Designing a minibinder against a Crp/Fnr family transcriptional regulator from Desulfovibrionaceae

Target sequence: MNKIEAVKSVMFFEGLPDEKFNKLAEISILKRYGKGQILFEADIPAHGFFAPIKGRVKIFRTSPSGKEQILHIFGPGEAFGEVPVFEGGTFPAHAQAIEECEALFFPRQDFENMIKADPDLAMKMMAMLSQKLRILVNKIDDLSLKEAPSRVASYLLLLRSSQESDTFKLDLPKGQIAFYLGTIQETLSRIFKRFTEQGIIDINGKKITILDIEQLQELASEGK

Starting binder: SDEIEKQLKKLLKDLKEYRRILENMGDVDDKDLEKAFKILFQIIYALEFLIEQVKSLRDLPSSREVLREAFAIERVAKRKFRRVERRIERQQ

Folding the sequences together gives this model.
């Protein structure tokens, strides 16, 4: 595999025009590692970042007890290691090949210089990184929303029981309700909107009407 | 140019949304702590790369605001990451 083909395999650069890959290939260095070989150690400068093109690399920290705590296993096309943007600027974990590995190394200074010289490349990478962030942020939020929707559903059922009606009024400001339920007002509002869109409730100001009690009860039972 | 500035303003709007979502997320259940740990690590890492790209456009009006927002998200993400890490260690 030549270096241009290798750089094109890096998912971080996906969607770039072909001419940008020539520049990336020019600054990159192909490195080979045997099983168990260390690419870099935690908090020691690597002076760049890596993207495996063959094999896998584990990223891990060592606990005070000496146990390895694996953060992630990076495979072909995924980037890891030092990026130039941090105050104090080192990677806080060890990188070790867990099998025979080939990786592209991008020297920090050369990458910075290339990005400074090519605003169009920087723009395309920003767009790609924003899309990656959107996926990740939605993923972590979805992980938390399983509990928050359940707690919101339980709270609405409590109000229904307390006021003995399928139509009832919120008894506290939304910020205080959110705090009580271990969330914040924007998340609570988003959950109310979701329940409305799903036909579970109707909201008119502070007045709430439960439209689908069975679905609300099911939601209340999921988060525990 | 005008095109680049428009794209930076779109990125700024997106980052403000991501910050709001991350700041507003609920707690993660104990069974999901390891998954949350890995996702937060990847968020921080993507933010590190994003900040590098925006610094190359430092002369444009919106780039400084984008950097400010990206750093703010990173601080939130690092805080949540450390909290999840401590919870995992207590389970050990």

All structures and effects described here come from computation, not from experiment.

How do Q53M and E85D change affinity for the target? Prediction: They probably lower it sharply. In the starting binder, our parent sequence, Gln53 lies against target Ile115, Met125 and Met126, and Glu85 forms a salt bridge with target Arg61. The variant cannot be placed reliably on the target, so neither substitution can be singled out.

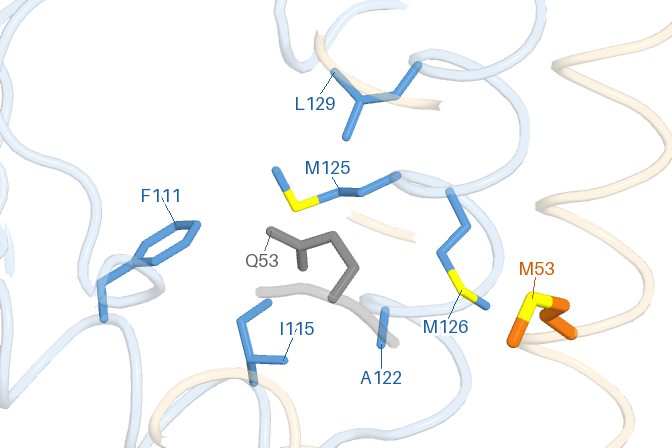
Q53M laid onto the earlier pose near target Ile115, Met125 and Met126, with the old side chain gray, the new one orange and target residues blue. In every panel, a dashed line is a polar contact in that particular model; the discussion ignores those that don't recur across predictions.

If we introduced E34F, K78M and E85D, should we expect the binder to improve? Prediction: No, expect a decline. The binder adopts a different pose, in which its position 34, previously without a steady contact, meets target Glu112, Ile115 and Lys116. Meanwhile binder position 78 leaves target Phe86, and position 85 loses its salt bridge. The shorter aspartate may reach target Arg61 less easily.

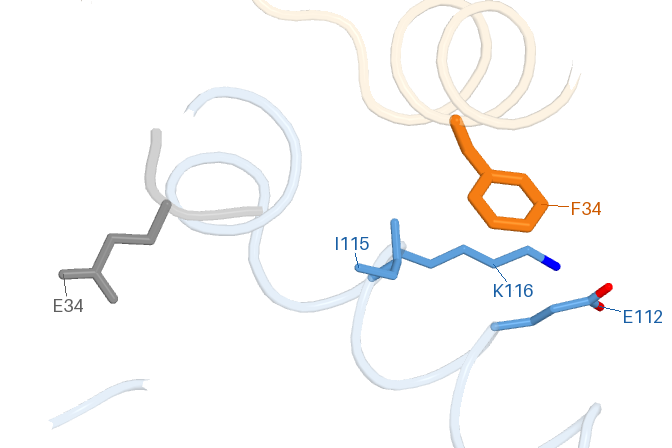
E34F with target Glu112, Ile115 and Lys116, the old binder laid onto the new pose.

Is the L40Y, R90A variant a weaker or stronger partner for the target? Prediction: Apparently neither. The binder's Tyr40 rests against target Ile140 as the leucine did, suggesting room for a larger side chain but little reward. Binder position 90 has no steady contact either way. The parent sequence is retained.

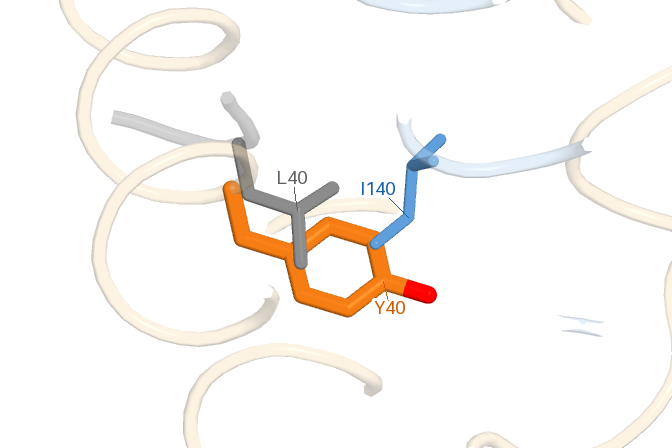
L40Y beside target Ile140.

How do E48L and K78N affect affinity? Prediction: They probably reduce it greatly. The binder's Glu48 lies along target Val83, Val85 and Phe86, a nonpolar patch that might seem to suit leucine. Instead the pose changes, bringing Leu48 to target Leu71 and Leu136. The binder's Asn78 finds no steady partner, whereas the longer lysine reached target Phe86.

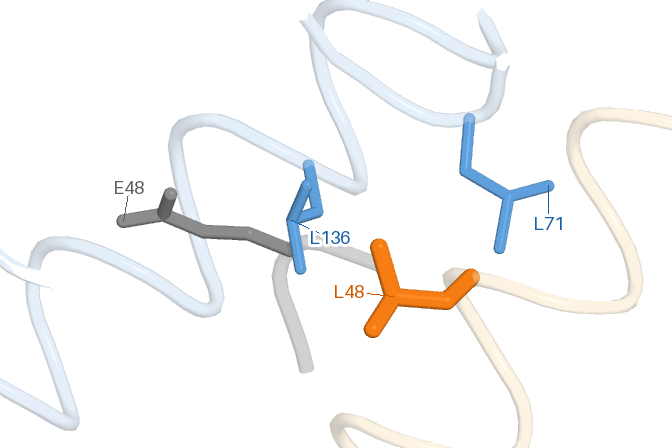
E48L with target Leu71 and Leu136, the old binder laid onto the new pose.

Should we expect Y18A, E23K and L40F to improve the binder? Prediction: No, expect a decline. The binder's Tyr18 hydrogen-bonds to target Ser130 and Arg134 and covers Leu133, Arg134 and Val137; alanine keeps only Val137. The pose shifts, and the binder's Phe40 spreads from target Ile140 to Leu133, Leu136 and Val137, while position 23 stays out of contact. Losing the tyrosine's ring and hydroxyl is a plausible cause, though it is not tested alone.

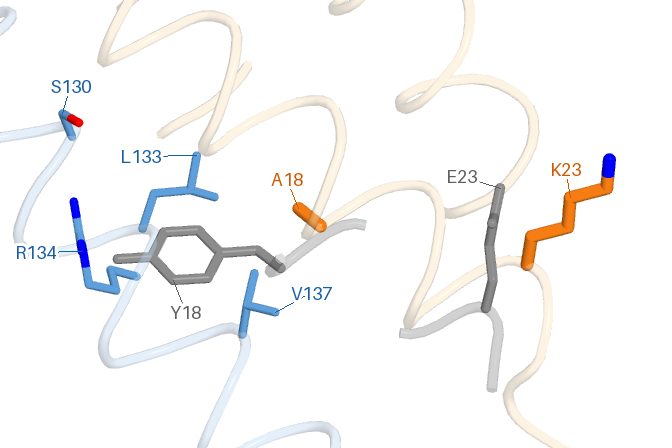
Y18A and E23K, with target Ser130, Leu133, Arg134 and Val137.

Is the E48D, F49L, V54E variant a weaker or stronger partner? Prediction: Weaker, it appears. The binder's Phe49 sits among target Phe12, Phe49, Val83 and Leu129, a hydrophobic cluster that leucine may fill less well. In the variant's altered pose, binder Leu49 and Glu54 lack steady contacts, and Asp48 moves to target Leu136. V54E also puts a charge where valine grazed the nonpolar target Met126.

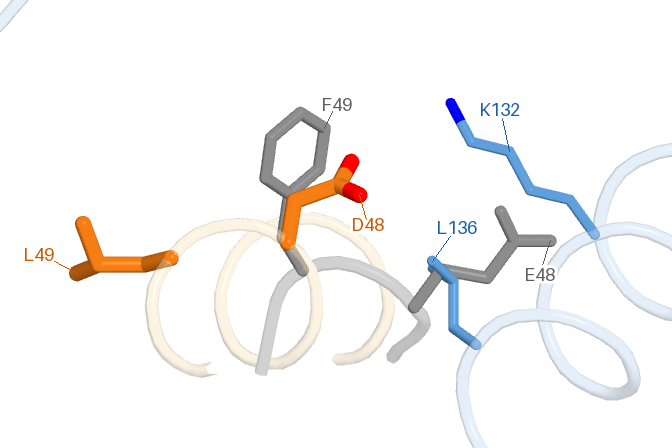
E48D and F49L with target Lys132 and Leu136, the old binder laid onto the new pose.

What do E23S and F41N do to affinity? Prediction: They probably lower it a great deal. No dependable binding arrangement emerges. The binder's Glu23 has no steady contact to lose, whereas its Phe41 meets target Phe74 and Phe91. Replacing that ring with a small polar amide is the likelier cause.

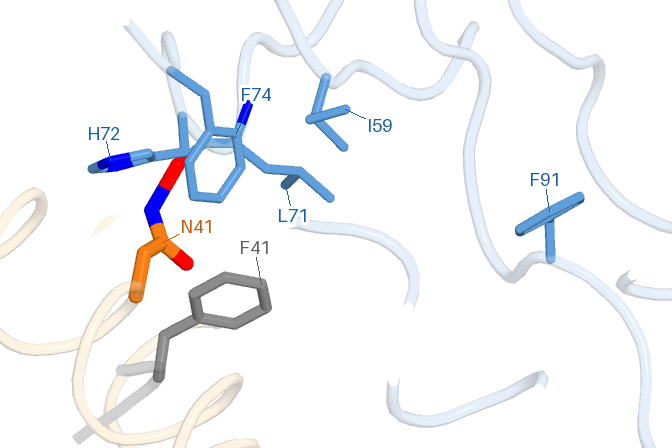
F41N with target Ile59, Leu71, His72, Phe74 and Phe91.

If we introduced E52M and V54L, should we expect a better binder? Prediction: Yes, improvement expected. The binder's Glu52 touches target Pro84 but sits near the like charge of target Glu112. Methionine removes that charge and lies against target Arg108, Phe111 and Glu112. The binder's Leu54 settles against target Met126, which valine only brushed. Relief of repulsion and fuller nonpolar contact may both contribute. This variant becomes the parent sequence.

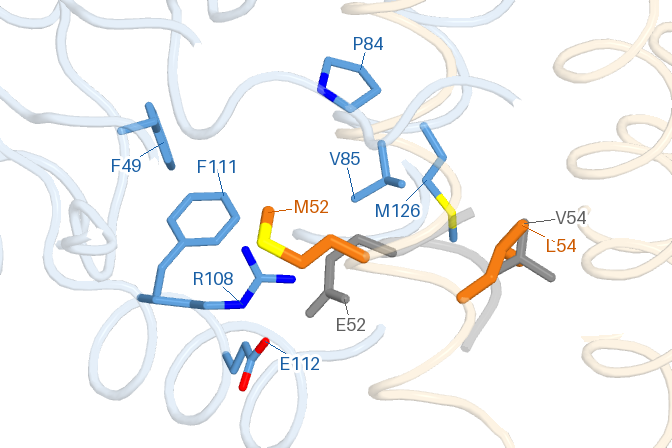
E52M and V54L with target residues including Arg108, Phe111, Glu112 and Met126.

Is the L22H, L57H variant a weaker or stronger partner? Prediction: Much weaker, it appears. The binder's Leu22 contacts target Val137, and its Leu57 contacts target Ile115 and Pro119. The more polar histidines keep none of these contacts, perhaps because they suit such nonpolar surfaces poorly. The pose shifts, and binder Asp14 loses its salt bridge to target Arg134.

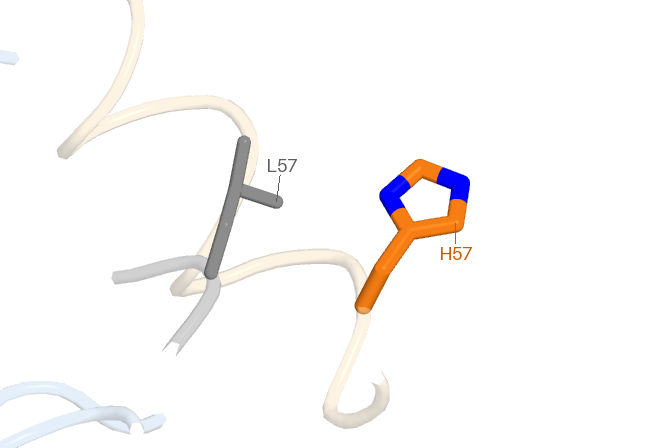
L57H, with the old binder laid onto the new pose and no target residue close enough to draw.

How do L8V and E48Q change affinity? Prediction: They probably leave it unchanged. The binder's Val8 keeps the leucine's contact with target Met123, and its Gln48 keeps the glutamate's contact with target Pro84. Position 48 therefore seems not to need a charge; unlike leucine or aspartate, glutamine preserves both length and polarity. The parent sequence stays as it is.

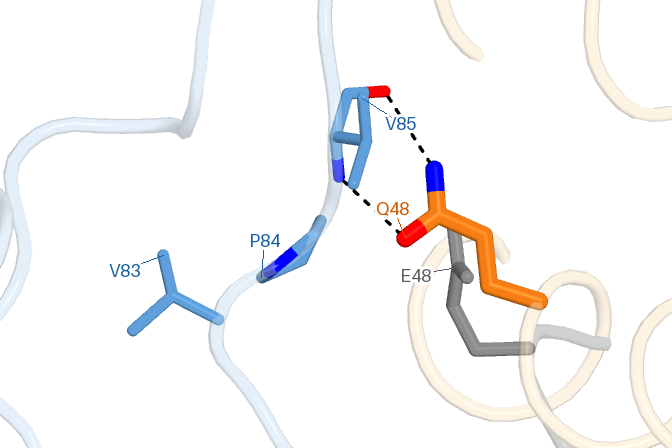
E48Q with target Val83, Pro84 and Val85.

Should we expect L11D, D14P and L22N to improve the binder? Prediction: No, expect no meaningful change. The pose shifts, and binder position 11 trades contact with target Met126 for a hydrogen bond to target Ser130. The binder's Pro14 loses the salt bridge to target Arg134, and its Asn22 leaves target Val137. The contacts do not explain why these losses cost so little, but the result points to L57H as the likelier problem in the histidine pair. The substitutions are not kept.

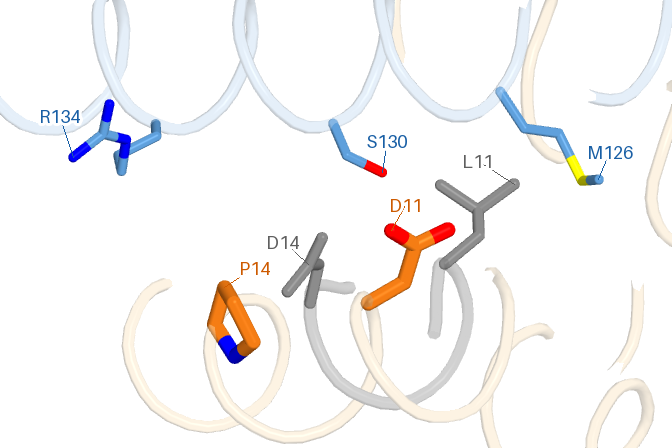
L11D and D14P with target Met126, Ser130 and Arg134.

Is the Q53V, L57G variant a weaker or stronger partner? Prediction: Far weaker, it appears. The binder's Gln53 and Leu57 together cover target Ile115, Pro119, Met125 and Met126. The pose changes, and neither smaller replacement holds a steady contact. Lost reach may matter here, but length alone cannot be the rule at position 53, since the variant with methionine also fares badly.

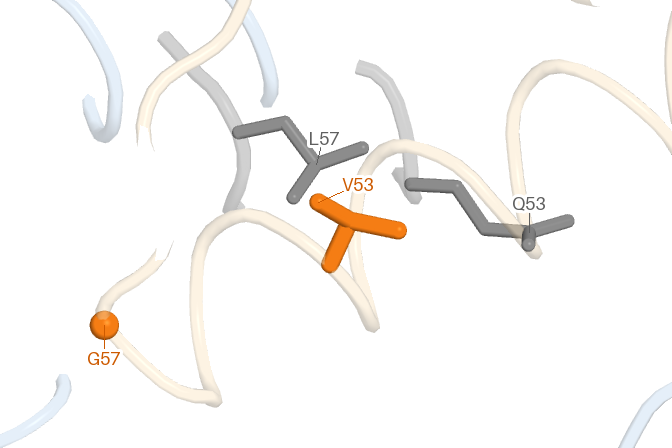
Q53V and L57G, with the old binder laid onto the new pose and no target residue close enough to draw.

How do Y45N and L50I change affinity? Prediction: They probably raise it. The binder's Tyr45 contacts target Phe74, Phe80 and Pro84 and hydrogen-bonds to the Gly81 backbone. Asparagine keeps Phe80 and bonds to the Ala79 backbone, suggesting that a compact amide suits this target loop. The binder's Ile50 retains target Met126 and Leu129, while its Phe41 gains target Val83 and its Phe81 gains target Leu71. Both substitutions enter the parent sequence, with their separate shares unknown.

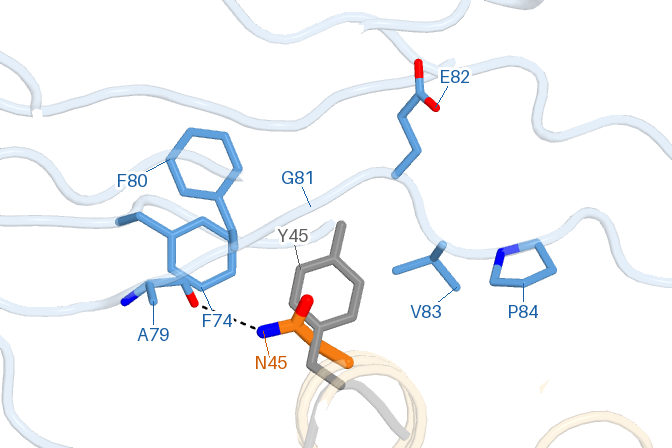
Y45N with target residues including Phe74, Ala79, Phe80, Gly81 and Pro84.

If we introduced L15T, E74A and Q92K, should we expect the binder to improve? Prediction: No, expect a steep decline. The variant has no trustworthy placement on the target. The binder's Leu15, Glu74 and Gln92 only skim the target, at Leu133, Pro84, and Ser65 and Lys67 respectively, so the contacts do not explain the result. Threonine, a poorer helix former than leucine, might unsettle the binder itself.

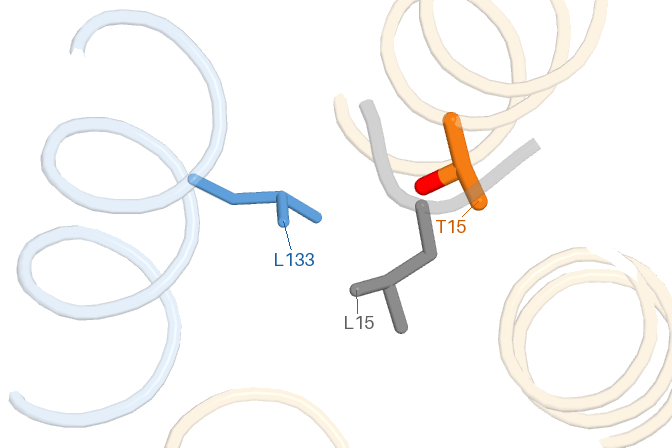
L15T beside target Leu133.

Is the F37L, K38S, R90A variant a weaker or stronger partner? Prediction: Stronger, it appears. The binder's Leu37 keeps the phenylalanine's contacts with target Gln69 and Leu71. Its Lys38 only brushed target Ile70 and Leu71, whereas serine hydrogen-bonds to the Leu71 backbone and to His72. Binder position 90 again makes no steady contact. The short hydroxyl side chain fitting against the target's strand is a plausible source of the gain, though it is not isolated. All three substitutions are kept.

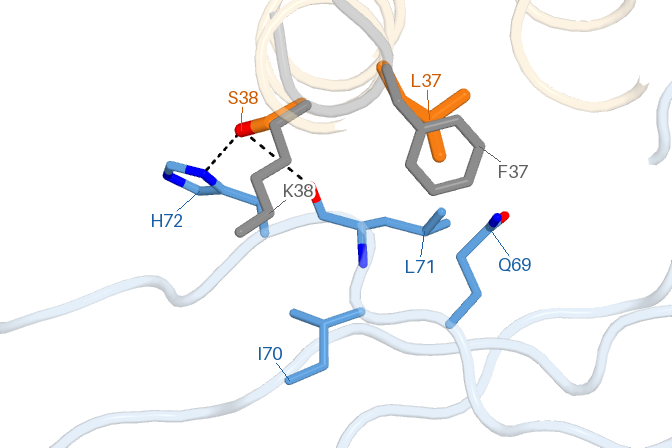
F37L and K38S with target Gln69, Ile70, Leu71 and His72.

This last variant is the best overall and is predicted to be a far better binder than the start. It carries F37L, K38S, Y45N, L50I, E52M, V54L and R90A.

Final binder: SDEIEKQLKKLLKDLKEYRRILENMGDVDDKDLEKALSILFQIINALEFIIMQLKSLRDLPSSREVLREAFAIERVAKRKFRRVERRIEAQQ

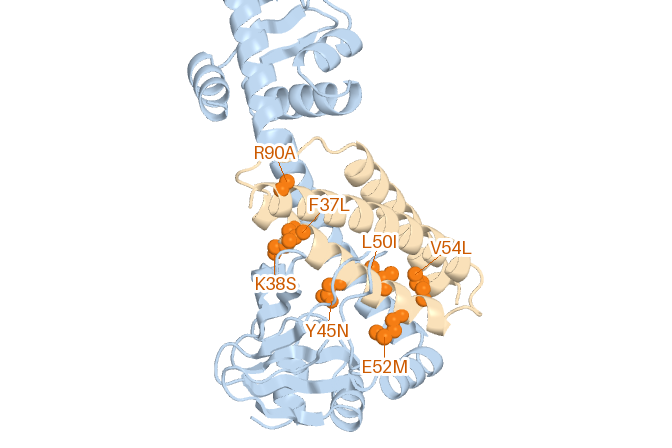
The final complex, with the target pale blue, the binder pale orange and side chains that differ from the start as orange spheres.

The predictions favor an interface carried mainly by the binder's second helix. They favor aromatic Phe41 near target Phe74 and aromatic Phe49 in the cluster around target Phe12 and Leu129. Nonpolar side chains suit binder positions 50, 52, 54 and 57, facing target Phe111, Ile115, Pro119, Met126 and Leu129, with glutamine retained at 53. Small polar residues at binder positions 38 and 45 can bond to the target's backbone, and glutamate or glutamine suits 48. On the flanking helices, the favored designs keep Tyr18 against target Ser130 and Arg134, and Glu85 paired with target Arg61.

The predictions argue against shrinking binder residues 18, 41, 49 or 57, shortening Glu85, or placing an acidic side chain beside target Glu112. Adding hydrophobicity is not reliably helpful, as the variants at positions 48 and 53 suggest. Because every variant combines substitutions, these preferences for individual positions remain inferences.